Q: The target is a DUF4840 domain-containing protein from Alistipes.

Target sequence: MKTFFGKSWMAVLLAGACCVMVACDDDDNGGGQTPPPTEPDITAVCGDYAGTMSVVEAAPAADGEEPAGTAIEAVVSEAEISFTDFPIRDLVVKVLGTEEGVDEIVAAIGQVDYRVPYTAVMSEDKATVAMTLAPEALKLTLPSGGEGDGEMSDIEIEVSITAEADAVYTLESGKLLFGLAATGVKVGGVDMEAFEPFSLAFDLLQK

Starting binder sequence: SEEKRVRREIREFRELFERYFGRFTANQVGFFYSLIKEAEKEKDLKEKKQLLYIAQSLFRILMKKQ

Predicted structure:
Amino acid sequence: MKTFFGKSWMAVLLAGACCVMVACDDDDNGGGQTPPPTEPDITAVCGDYAGTMSVVEAAPAADGEEPAGTAIEAVVSEAEISFTDFPIRDLVVKVLGTEEGVDEIVAAIGQVDYRVPYTAVMSEDKATVAMTLAPEALKLTLPSGGEGDGEMSDIEIEVSITAEADAVYTLESGKLLFGLAATGVKVGGVDMEAFEPFSLAFDLLQK
Amino acid sequence: SEEKRVRREIREFRELFERYFGRFTANQVGFFYSLIKEAEKEKDLKEKKQLLYIAQSLFRILMKKQ
């Protein structure tokens, strides 16, 4: 049963041609091409984004105290939100409950890419797009270091991720807001029974 | 005898971890016991050694600062 359980996610790859659609603004040709309607559709969410990711504890009420956010960039295609070099440091701190040794762990894991597939529905008033998220587990690999008899495998860490609610894209501003929840951790395939769930808040602006 | 040696190493690691119990957060204690429990019950010797190695690695990282 371990081999069946260890192959967790074979999500359907919908590598649609996101953001390759270019609105043609040439309307001087009477050859019968009407420009696409100017009303937005759900592909308006596609593009490059920049903003912050925060590990959410309880929102502090302290005056002038903002949650520390980590700068993050994302690319939204027609099928998924993609992160290259996903920032894991604050997540690792939260998982371990300490900053001790975290920099070594983060450095050993290296670059992490992360994907959040979605489907989208335009609001009735066409002011927002609601995106139903299907986040993948966050998979981290800690190299074994090669000490010993050489039979040690890399250490696989899998963080279970769920969506707290639909993401909301606002057409007027290009703002994309959503939260994800870390609900469990497996280390070497072992469930960490004492894991305390936490949330990630994303505040992204379309470039 | 390799299996006996690995079982002894797991027991010795458990005793070492418990000696330093106050150095760990509740989450970390839970992580160690999850790994130790799985290593103790794992029947495949290669997997058993891997689980012990993971637990030892986590211990070394977290005990780095005194």

A: All structures here are modelled, so every effect on binding is a prediction rather than a measurement.

Q: What does F to K at position 21 of the binder do?

A: F21, in helix 1, has no steady contact with the target. The candidate is expected to be a stronger binder and becomes the baseline. K21 has no steady contact either, so the effect is probably indirect. Binder T25 and N27 gain contacts with target K94, L96 and T98, while binder F31 loses target L96 and binder Q50 loses target S153.

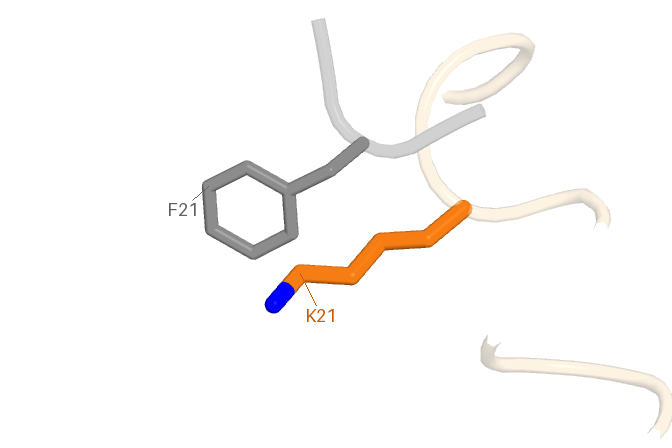
F to K at position 21, with the old side chain gray, the new one orange and no target residue (otherwise blue) near enough to draw. These views use one predicted model apiece and draw its polar contacts as dashes; the description keeps to bonds found in a majority of the models.

Q: And F to I at position 31?

A: F31, in helix 2, rests against target V95 and M192. The modelled interface improves greatly, and this replacement is carried forward. I31 sits against target V187 and M192, while binder N27, Q50 and S57 gain contacts with target G97, S153 and S144, respectively. A compact, branched side chain may fit this hydrophobic patch better than an aromatic ring.

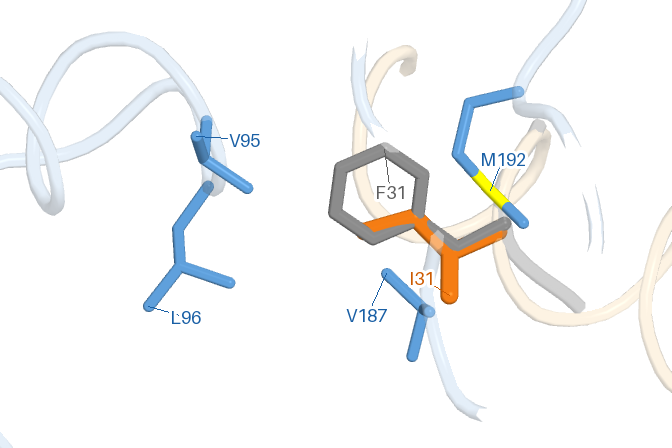
F to I at position 31, with target V95, L96, V187 and M192.

Q: What about G to V at position 30?

A: G30, in helix 2, only grazes target M192. Predicted binding is about the same, so the baseline stays. V30 reaches target A194, a contact that seems to add little.

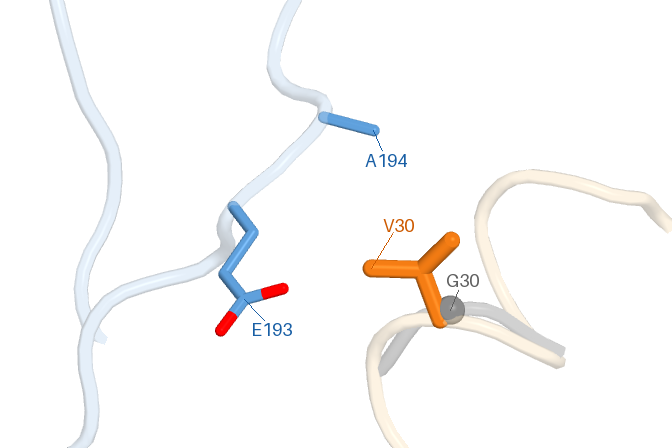
G to V at position 30, with target E193 and A194.

Q: How does K to H at position 65 fare?

A: K65, at the end of helix 3, lies against target G101 and E104. The candidate scores about level with the baseline and is not kept. H65 retains both contacts, touches target I105 and hydrogen-bonds to E104, without evident benefit.

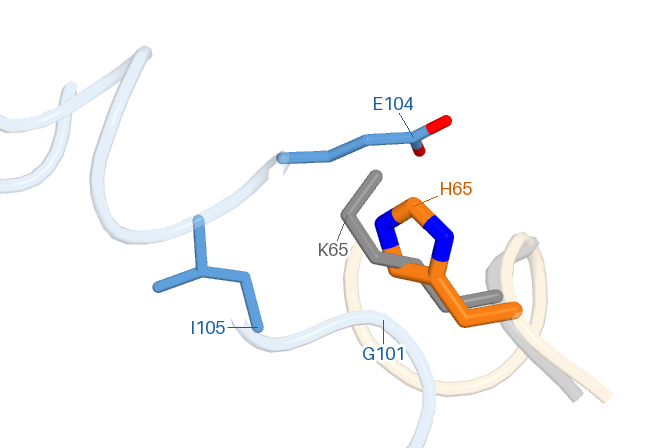
K to H at position 65, with target G101, E104 and I105.

Q: What happens with Q to H at position 28?

A: Q28, in helix 2, touches target L96 and hydrogen-bonds to its backbone. Predicted binding is far weaker, so glutamine stays. The candidate cannot be placed reliably on the target, leaving its contacts unknown. Perhaps the shorter, stiffer histidine cannot reproduce the backbone bond made by glutamine's flexible amide.

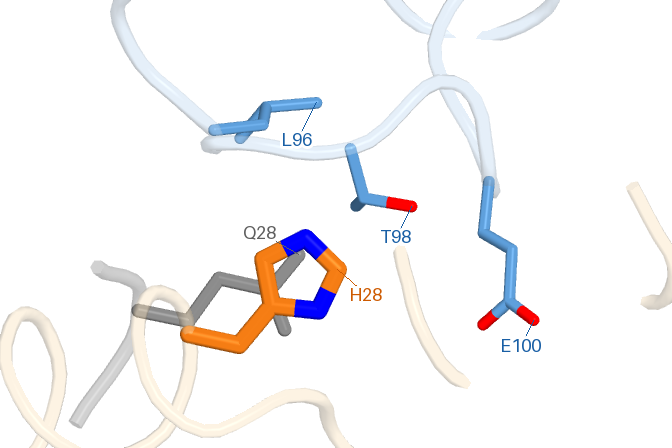
Q to H at position 28, with target L96, T98 and E100.

Q: What about I to D at position 54 together with K to A at position 65?

A: In helix 3, I54 contacts target I155 and G188, and K65 contacts target G101 and E104. This candidate scores above the baseline, and both replacements are carried forward. D54 only brushes target S153, D154, I155 and G188, and A65 keeps just G101. Binder Q50 trades its hydrogen bond to target S153 for packing, and binder Y53 loses a hydrogen bond to target S144. These contacts do not explain the gain, and neither replacement can be credited alone.

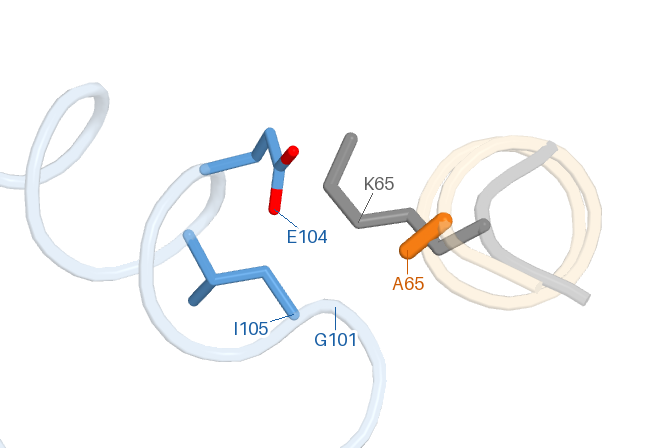
K to A at position 65, with target G101, E104 and I105.

Q: And R to A at position 60?

A: R60, in helix 3, hydrogen-bonds to the backbone of target S144. Predicted binding hardly changes, and the baseline keeps arginine. A60 has no steady target contact, suggesting that the bond is dispensable.

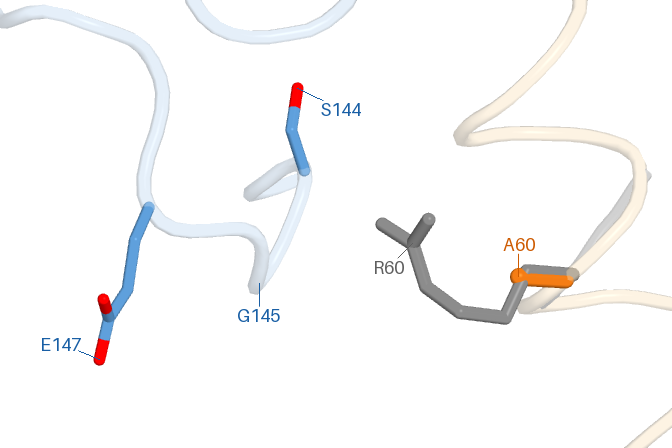
R to A at position 60, with target S144, G145 and E147.

Q: What comes of pairing G to P at position 30 with K to G at position 49?

A: In this baseline G30 has no steady contact, while K49, in helix 3, leans on target M152. The pair scores about even with the baseline and is set aside. P30 meets target A194, G49 scarcely reaches M152, and binder N27 loses its hydrogen bond to the backbone of target V95. The effects could be small or could cancel.

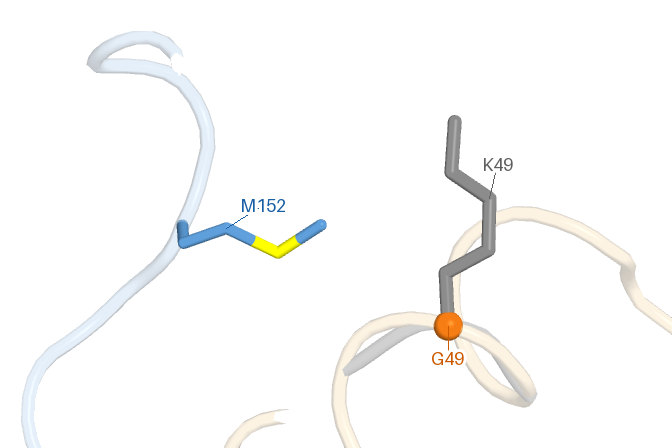
K to G at position 49, with target M152.

Q: How about S to W at position 34?

A: S34, in helix 2, sits against target M192. The candidate is expected to be a much weaker binder, so serine stays. No dependable bound arrangement emerges. Tryptophan is probably too bulky for a spot where the helix runs close to the target's loop.

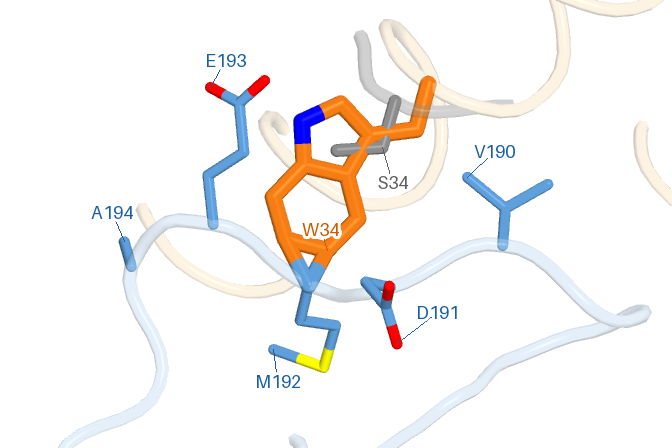
S to W at position 34, with target V190 through A194.

Q: What do T to L at position 25 and I to V at position 31 do together?

A: T25, in a binder loop, hydrogen-bonds to the backbone of target L96 and touches G97 and T98. I31 contacts target V187 and M192. The modelled interface deteriorates sharply, and neither replacement is kept.

Both new residues retain their packing partners, but leucine has no hydroxyl and the bond to L96 disappears. Binder N27 loses target L96 and its bond to the K94 backbone, and now touches target M192, which binder S34 no longer contacts. Lost hydrogen bonds, valine's smaller volume or both could be responsible.

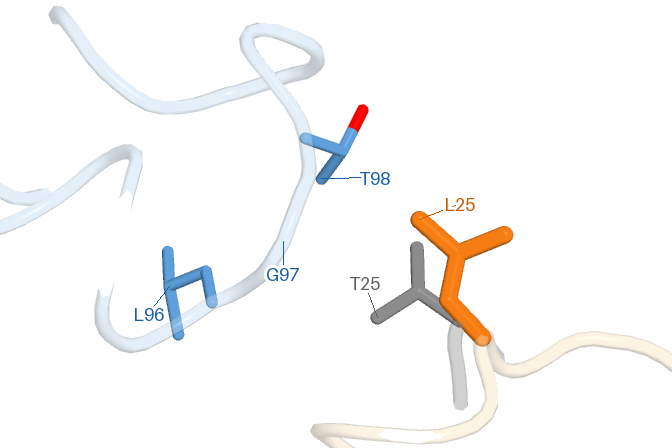
T to L at position 25, with target L96, G97 and T98.

Q: And A to L at position 65?

A: A65 touches only target G101. Predicted binding is essentially unchanged, so alanine remains. L65 also reaches target E104 and I105, but binder I61 loses I105, so one contact may simply substitute for another.

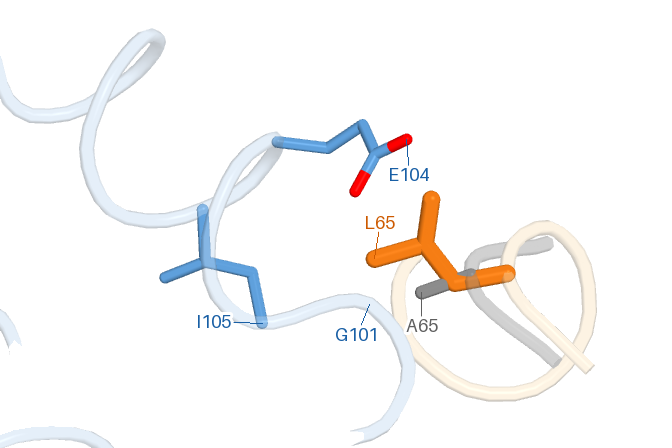
A to L at position 65, with target G101, E104 and I105.

Q: What does E to L at position 3 do?

A: E3, in helix 1, makes no steady target contact. The candidate scores much like the baseline, which stands. L3 makes none either, which probably explains the result.

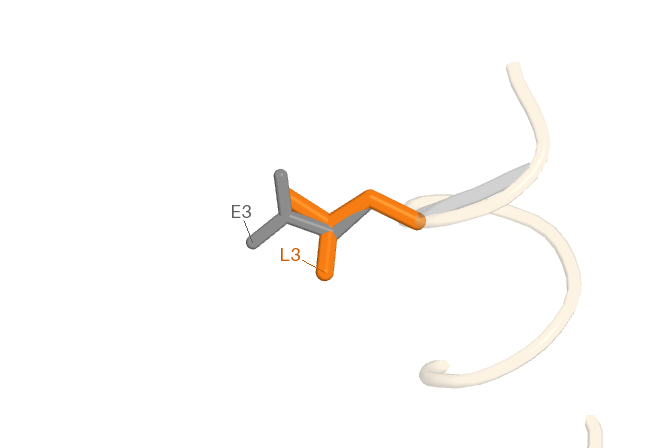
E to L at position 3, with no target residue near enough to draw.

Q: What about I to R at position 31?

A: I31 nestles against target V187 and M192. The candidate scores far below the baseline and is dropped. Its placement is too uncertain to assign contacts, but a long, charged side chain likely suits this hydrophobic patch poorly.

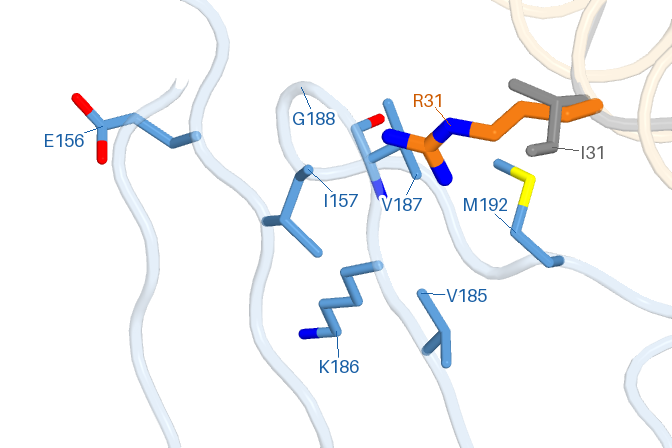
I to R at position 31, overlaid on the earlier design's pose, with target residues including I157, V185, V187 and M192.

Q: How does Q to S at position 66 fare?

A: Q66, at the binder's C terminus, just skims target E100. The modelled interface holds steady, and the baseline is retained. S66 skims E100 too, so this position appears peripheral.

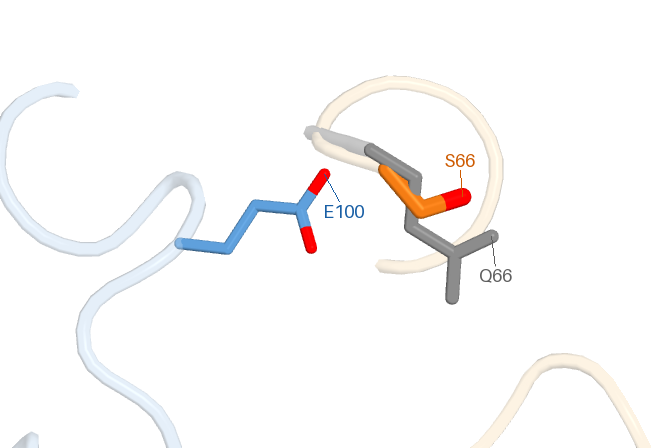
Q to S at position 66, with target E100.

Q: And G to D at position 30?

A: G30 has no steady partner on the target. The candidate is expected to bind about as well, and glycine stays. D30 touches target A194 and hydrogen-bonds to its backbone. As with valine and proline, reaching A194 brings no apparent advantage.

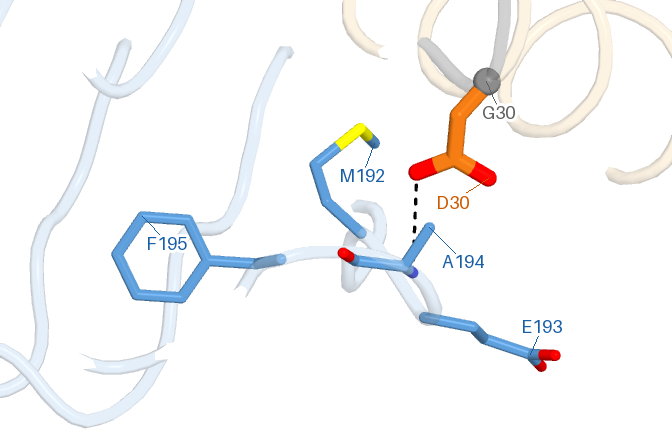
G to D at position 30, with target M192 through F195.

Q: What happens with R to K at position 60?

A: R60 donates a hydrogen bond to the backbone of target S144. Predicted binding is similar, leaving the baseline in place. K60 keeps the charge but has no steady contact, which suggests, as alanine does, that this bond matters little.

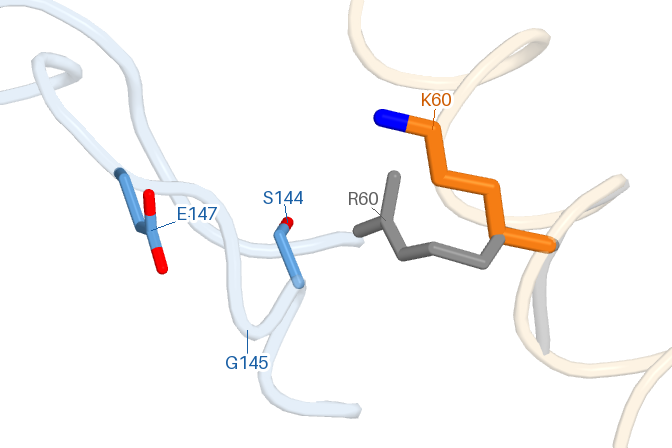
R to K at position 60, with target S144, G145 and E147.

Q: Which design is best overall?

A: It combines F to K at position 21, F to I at position 31, I to D at position 54 and K to A at position 65. Its predicted binding is far stronger than the starting design's, and its interface is modelled with confidence.

Its sequence: SEEKRVRREIREFRELFERYKGRFTANQVGIFYSLIKEAEKEKDLKEKKQLLYDAQSLFRILMKAQ

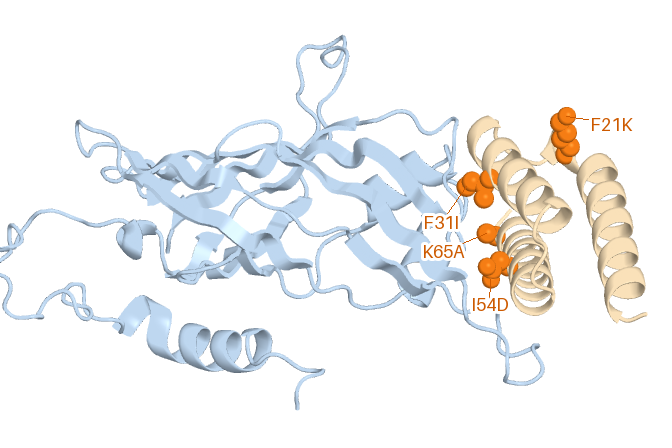
The whole final complex, with the target pale blue, the binder pale orange and side chains that differ from the start as orange spheres.

Q: What does this target want from a binder?

A: The predictions favor a medium-sized hydrophobic side chain at binder position 31, against target V187 and M192, with isoleucine the best of those tried. Beside it they favor a small residue at 34, while binder L35 covers target V187 and V190. They also favor keeping polar T25, N27 and Q28, which hydrogen-bond to the target backbone from K94 to L96, although only Q28 is tested alone.

Helix 3 extends the interface: binder Q50, Y53, S57, L58 and I61 together contact target I105, L142, S144, M152, S153 and I155, though their individual importance is untested. K21 and the D54 and A65 pair are favored for unclear reasons, and positions 3, 30, 60, 65 and 66 tolerate the single replacements tried.

The predictions argue against arginine or phenylalanine at 31, tryptophan at 34, histidine at 28, and leucine at 25 combined with valine at 31.